Client: What is the target, and where does the binder sit on it?

Consultant: It is an esterase from Gammaproteobacteria, possibly just one domain of the protein. The binder, a 117-residue nanobody, sits where helices and loops meet, on a mix of hydrophobic and polar side chains. All structures and outcomes here are computed, with no affinity measurements behind them.

Client: The target sequence is MFPYIEQSHRASSTQKTYIGNSLGGLFGATILFTTPDLFSNYIIGSPSVWFNDNALLALKVNKLKLPIKVCISVGARETPAFGEGQNMVQGAQQLVQKIKALNSDSIELKSVVIEGASHATAFPTTAIQGLDWVLGKAN

The starting nanobody is QVQLVESGGGLVQPGGSLRLSCAASRSLSDFMAVGWYRQAPGKERESVASHLSGGFTFYADSVKGRFTISRDNAKNTVYLQMNSLKPEDTAVYYCTTYGDYPSLQSWGQGTQVTVSS

A model of the two together, with the target as the first chain:
Amino acid sequence: MFPYIEQSHRASSTQKTYIGNSLGGLFGATILFTTPDLFSNYIIGSPSVWFNDNALLALKVNKLKLPIKVCISVGARETPAFGEGQNMVQGAQQLVQKIKALNSDSIELKSVVIEGASHATAFPTTAIQGLDWVLGKAN
Amino acid sequence: QVQLVESGGGLVQPGGSLRLSCAASRSLSDFMAVGWYRQAPGKERESVASHLSGGFTFYADSVKGRFTISRDNAKNTVYLQMNSLKPEDTAVYYCTTYGDYPSLQSWGQGTQVTVSS
């Protein structure tokens, strides 16, 4: 089961937001690459890019039909210096670079490295800043 | 902390089929991802198939089209259906569940699959 928020700004069921953290962030990125029109907005926190020998980075990206917003977030302390087996900052950076390399006019991308945050403490900021950005409060 | 027990391995002729099972000590719905790895003699352990919550699957190129991963939540069991087996599929097969980091990945004891005429 994957978490998401179904929301309508102008018509019911036309805007859907995916929010996921860690392996849920990996799942969100997998959906983005394979069935991107399932959601209008993707909020991807501390994605487990390391999963299955970085298999996410090798996925073929299917053609987008509609504009989407993608927010990728990670805590600055999610590195080997702050815990064995952690390399989430590098993974998030690799994911951001893969998305940028698509050169798609249909993707609006935001990348956040949260200063002072660990894997356990990053997600509240990811959710708040991600939702604020994708839902488009008045500028 | 989950206990994983593989079964269903054995000796099979090329072109044959086997179905591996992995019984989990906890509900499979507790995991975002489960999978199968294999290790042939003298080689590094490699991913074979993975099943994410929500139904997405990953397969190694060498097994795509021949192997199918599935899960039965009612039985807390992960399966690997292996068809059209080849001698290069000979390995110990391990069931795994994924944690937040590679160091938190849980592993079973493994089951031997031997493909030989």
């Amino acid at each position: 089961m994957f978490p998401y928020i179904e929301q309508s700004h102008r018509a019911s069921s036309t805007q859907k937001t995916y929010i996921g953290n860690s392996l849920g962030g990996l799942f969100g990125a997998t959906i983005l690459f394979t069935t991107p029109d399932l959601f209008s907005n993707y909020i991807i926190g501390s994605p487990s890019v390391w999963f299955n020998d970085n298999a996410l980075l090798a996925l073929k990206v299917n053609k987008l039909k509609l504009p989407i917003k993608v927010c990728i977030s990670v805590g600055a302390r999610e590195t080997p210096a702050f815990g064995e087996g952690q390399n989430m900052v590098q993974g998030a950076q690799q994911l951001v670079q893969k998305i940028k390399a698509l050169n798609s006019d249909s993707i609006e991308l935001k990348s956040v490295v949260i200063e002072g945050a660990s894997h356990a403490t990053a997600f509240p900021t990811t959710a708040i800043q991600g939702l604020d950005w994708v839902l488009g409060k008045a500028n | 902390q989950v206990q994983l027990v593989e079964s269903g391995g054995g000796l099979v002729q090329p072109g044959g089929s086997l179905r591996l099972s992995c019984a989990a000590s906890r509900s499979l719905s507790d995991f975002m991802a489960v999978g199968w790895y294999r290790q042939a003699p003298g080689k590094e352990r490699e991913s074979v198939a993975s099943h994410l919550s929500g139904g997405f699957t990953f397969y190694a190129d060498s097994v795509k089209g021949r192997f199918t991963i599935s899960r039965d939540n009612a039985k807390n069991t992960v399966y690997l259906q292996m068809n059209s087996l080849k001698p290069e599929d000979t390995a110990v097969y391990y069931c795994t569940t994924y944690g937040d980091y590679p160091s938190l990945q849980s592993w079973g004891q493994g089951t031997q699959v031997t493909v030989s005429s």

How do we compare designs?

Consultant: Each round makes one replacement in the reference, meaning the best design so far, and is judged against it. Residues are numbered sequentially along each chain, without an antibody numbering scheme.

Client: What does G54L in CDR2 do?

Consultant: The predicted effect is neutral. The binder's G54 only grazes target F27, and leucine makes no lasting contact, so its extra hydrophobic surface seems to go unused. The reference stays.

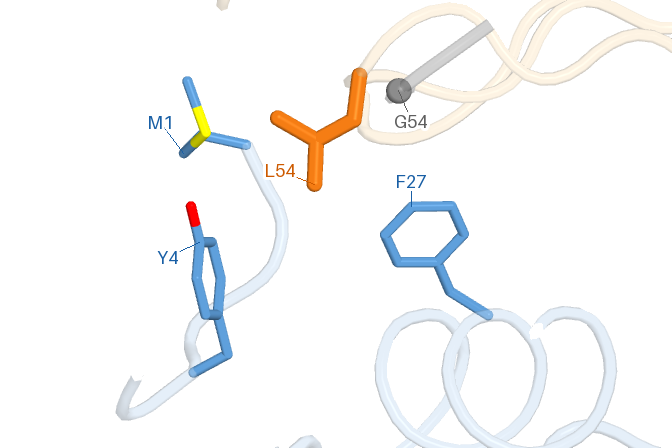
G54L near target M1, Y4 and F27, with the old side chain in gray, the new one in orange and target residues in blue. Each close-up shows one of several predicted models, with close polar atoms joined by dashes; the discussion ignores those that don't recur across predictions.

Client: And S50E, also in CDR2?

Consultant: That is expected to be a weaker binder, and it is dropped. The binder's S50 rests against target F51, whereas the glutamate variant has no reliable pose. A longer, charged side chain probably fits poorly against that aromatic ring.

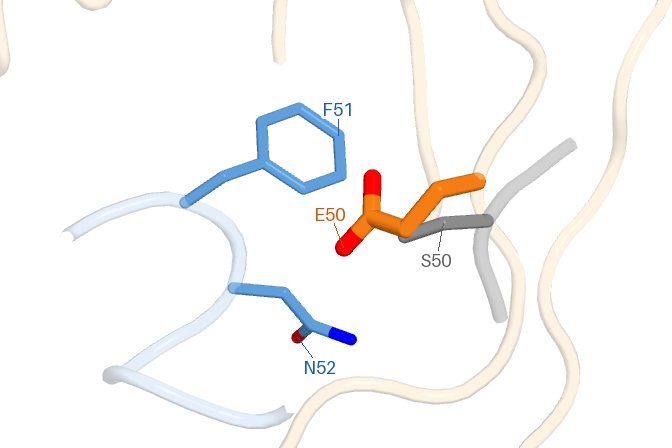
S50E beside target F51 and N52.

Client: What about P102I in CDR3?

Consultant: It ranks lower, so proline stays. The binder's P102 lies against target W50, and with isoleucine the complex cannot be placed with confidence. Proline both restricts the backbone and stacks well on aromatic rings, and either property may matter here.

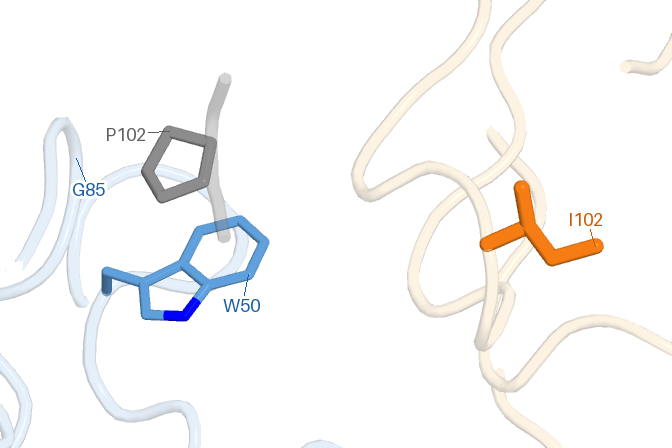
P102I laid onto the earlier design's pose, with target W50 and G85.

Client: How does Q105R, further along CDR3, fare?

Consultant: It is less likely to bind, by the model, and is not kept. The binder's Q105 just brushes target W50, and arginine leaves the pose uncertain. So faint a contact does not explain the loss.

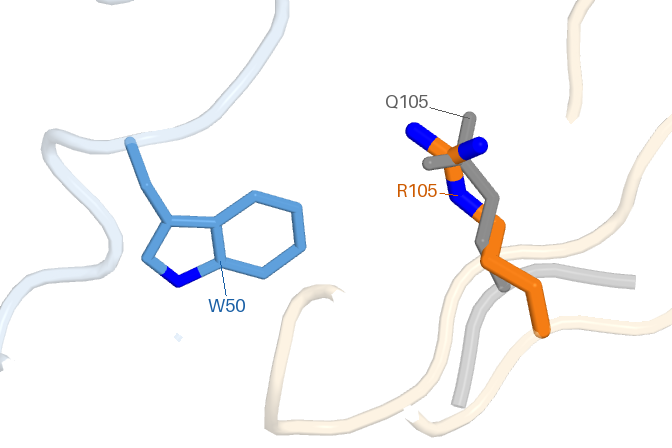
Q105R next to target W50.

Client: What happens with L52G in CDR2?

Consultant: It is predicted to be advantageous and becomes the reference. The binder's L52 packs against target F27 and F51, while glycine only skims target L23, and the pose shifts. The binder's M32 gains contacts with target S48, W50 and F51. Meanwhile, its F56 and F58 leave target T30, and F58 also leaves target A55. Removing the leucine may let the nanobody settle into a better fit, even at the price of some hydrophobic contacts.

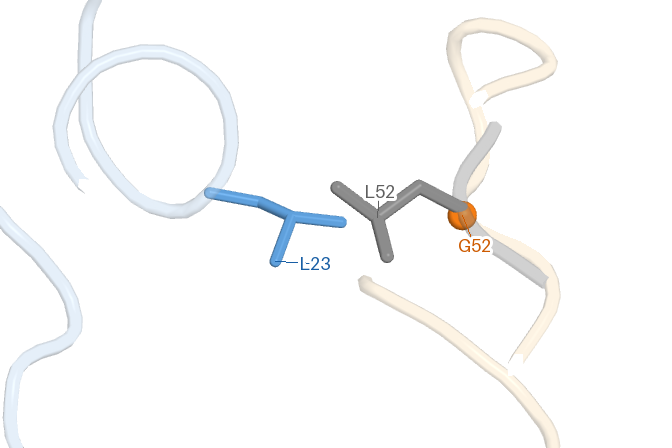
L52G near target L23, with the old binder laid onto the new pose.

Client: And its neighbor, with S53G?

Consultant: This is predicted to be tolerated, with no gain, so serine stays. The binder's S53 has only a glancing contact with target L23, and glycine has no consistent one. The serine side chain apparently contributes little.

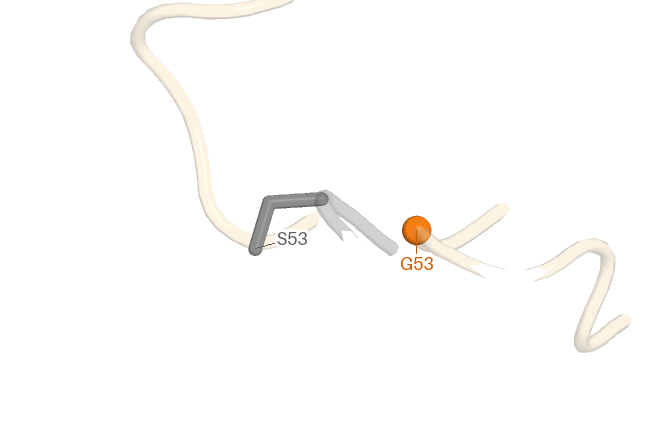
S53G, with no target residue close enough to be drawn.

Client: What does P102L do?

Consultant: The predicted effect is strongly negative, and it is set aside. In the current reference, the binder's P102 contacts target W50 and N87, but leucine yields no dependable pose. Together with the isoleucine result, this suggests that hydrophobic character alone cannot stand in for proline.

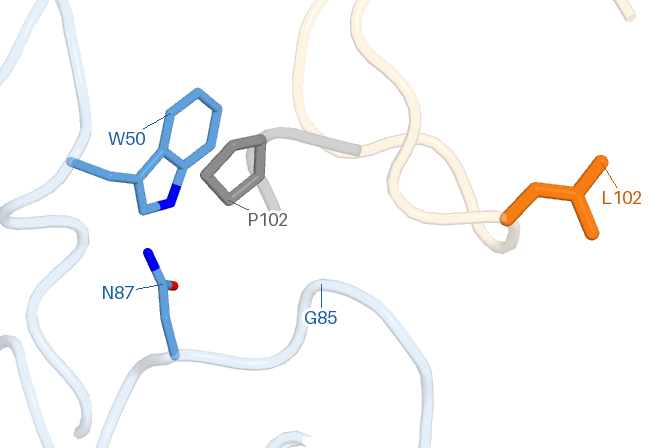
P102L laid onto the earlier design's pose, with target W50, G85 and N87.

Client: And a small polar residue there, P102S?

Consultant: It ranks far lower, and the reference holds. Proline's packing on target W50 and N87 again gives way to an uncertain pose. Since serine is small, excess bulk is unlikely to be the whole explanation at this position.

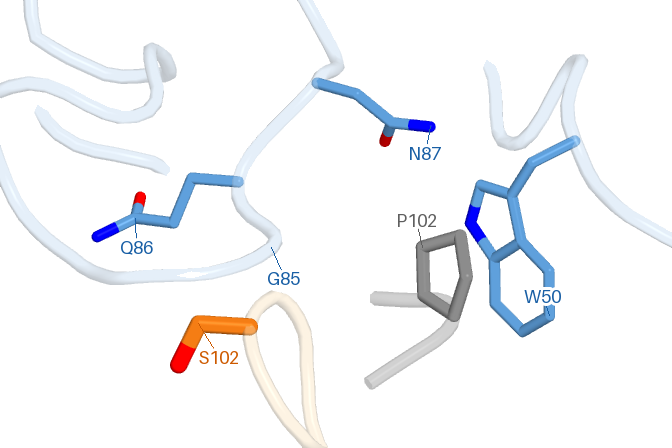
P102S laid onto the earlier design's pose, with target W50, G85, Q86 and N87.

Client: What about S29L in CDR1?

Consultant: It ranks about the same and is not carried forward. Neither serine nor leucine keeps in touch with the target. Elsewhere, the binder's Y37 gains a hydrogen bond to target D53, while its F58 loses contact with target L23 and F27. Those changes may offset each other.

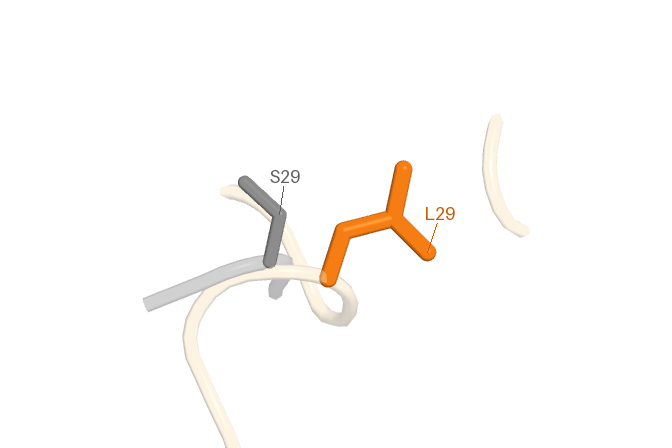
S29L, with no target residue near enough to be shown.

Client: How does Y101H in CDR3 turn out?

Consultant: It is expected to be a much weaker binder, so tyrosine stays. The binder's Y101 lies against target G85, Q86 and M88 and hydrogen-bonds to Q86. The histidine variant finds no convincing pose. Its smaller, more polar ring probably cannot reproduce tyrosine's reach and packing surface.

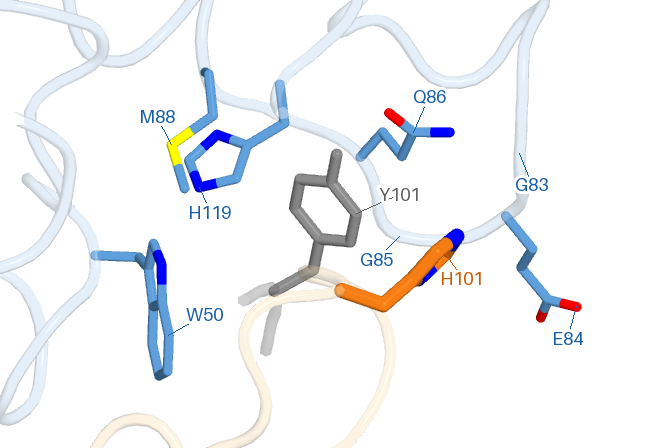
Y101H laid onto the earlier design's pose, with target residues including G85, Q86, M88 and H119.

Client: And histidine one position along, P102H?

Consultant: That is predicted to be severely damaging and is discarded. Where proline meets target W50 and N87, histidine leaves the complex without a settled pose. Branched, small and aromatic substitutes all lose ground, which points to proline's own shape or its hold on the CDR3 backbone.

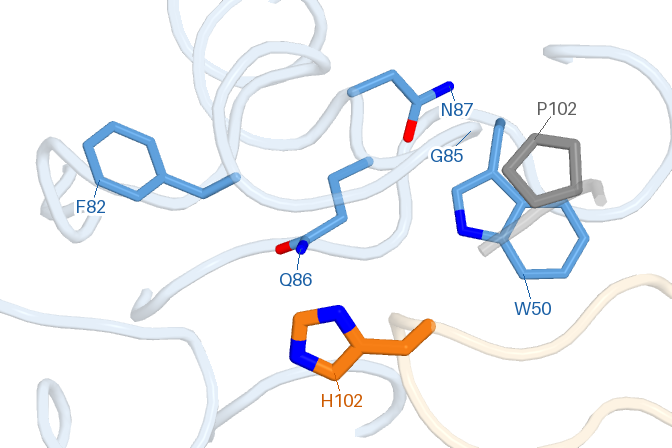
P102H laid onto the earlier design's pose, with target W50, F82, G85, Q86 and N87.

Client: What does F56Y in CDR2 do?

Consultant: It ranks far higher and becomes the reference, with L52G retained. The binder's F56 contacts target G24 and F27. Tyrosine packs against target L23, L26 and F27 and adds a hydrogen bond to target N52. It plausibly suits this spot because its ring covers a hydrophobic patch while its hydroxyl can reach a polar partner.

Other contacts change too. The binder's M32 trades target S48 and W50 for S22, its S50 leaves target F51, and its Y37 packs against and hydrogen-bonds to target D53. That last bond also appears with S29L, without a gain, so it is unlikely to explain this result alone.

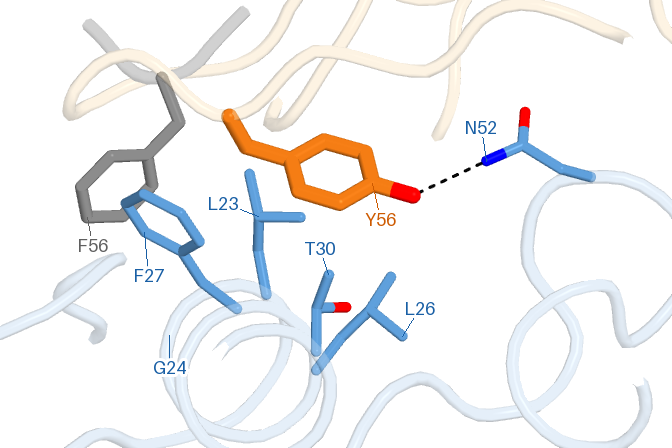
F56Y among target L23, G24, L26, F27, T30 and N52.

Client: What about A33I in CDR1?

Consultant: By the model, it is far less likely to bind, so alanine stays. The binder's A33 lightly touches target F51, and with isoleucine no trustworthy pose emerges. There may be no room for a branched side chain, either against the target or within the nanobody.

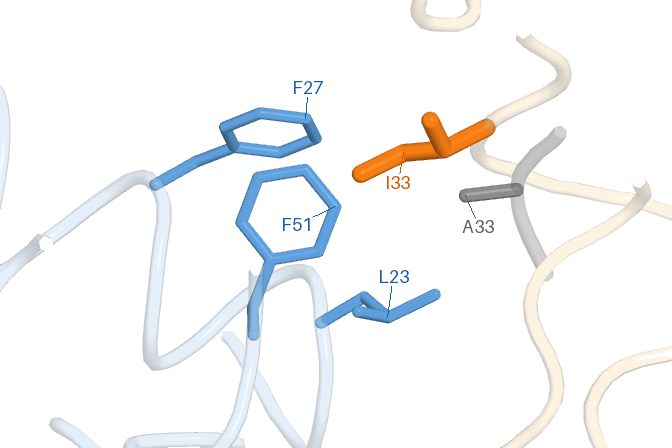
A33I near target L23, F27 and F51.

Client: And F58W in CDR2?

Consultant: It ranks much lower and is not adopted. Tryptophan contacts target N52 and A55, just as phenylalanine does, but the binder's Y56 loses its hydrogen bond to target N52. The binder's M32 also swaps target S22 for W50, and its S50 returns to target F51. Several changes that come with F56Y are thus undone, suggesting that the larger ring disturbs that arrangement.

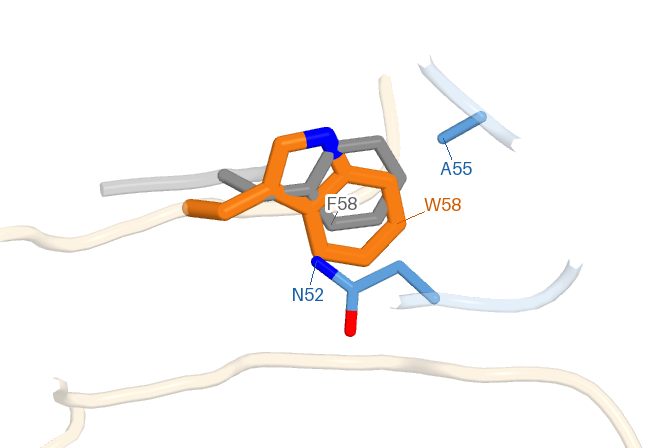
F58W beside target N52 and A55.

Client: How does S53L in CDR2 fare?

Consultant: The predicted effect is negative, so the reference is unchanged. The binder's S53 grazes target L23, and leucine makes only faint contact with target F2 and L23. The added bulk gains no firm packing, though these contacts do not show why it does worse.

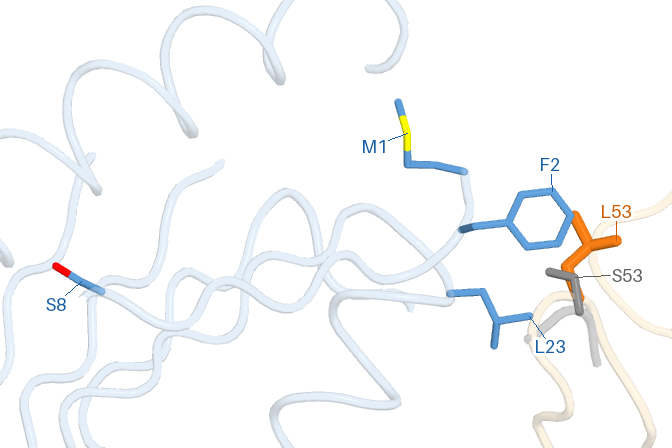
S53L near target M1, F2, S8 and L23.

Client: Which design comes out best overall?

Consultant: The one carrying L52G and F56Y. It ranks far higher than the start, with moderate confidence in its predicted interface.

Its sequence is QVQLVESGGGLVQPGGSLRLSCAASRSLSDFMAVGWYRQAPGKERESVASHGSGGYTFYADSVKGRFTISRDNAKNTVYLQMNSLKPEDTAVYYCTTYGDYPSLQSWGQGTQVTVSS

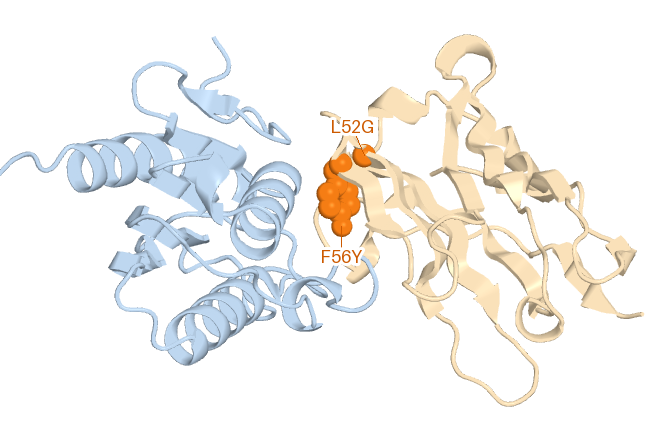
The whole final complex, with the target in pale blue, the binder in pale orange and the side chains that differ from the start as orange spheres.

Client: So what does this target want from a binder?

Consultant: The predictions favor aromatic packing combined with hydrogen bonds around target N52. Tyrosine at binder position 56 supplies both, covering target L23, L26 and F27 while bonding to N52. The binder's S47, S50 and Y98 also bond to that asparagine, and its F58 packs against it and target A55. Nearby, the binder's Y37 bonds to target D53, and its M32 covers target S22, L23 and F51.

In CDR3, they favor keeping Y101 against target Q86 and H119, and P102 against target W50 and N87. The binder's Y98 also packs on target W50 and F51, its D100 meets target H119, and its S103 bonds to the backbone of target E84, although no round tests these three.

Small residues are favored at binder positions 33, 50 and 52, namely alanine, serine and glycine. The predictions argue against replacing the binder's P102, and against A33I, S50E, F58W, Y101H and Q105R. Leucine at the lightly engaged binder positions 29, 53 and 54 brings no predicted benefit, and at 53 it carries a cost.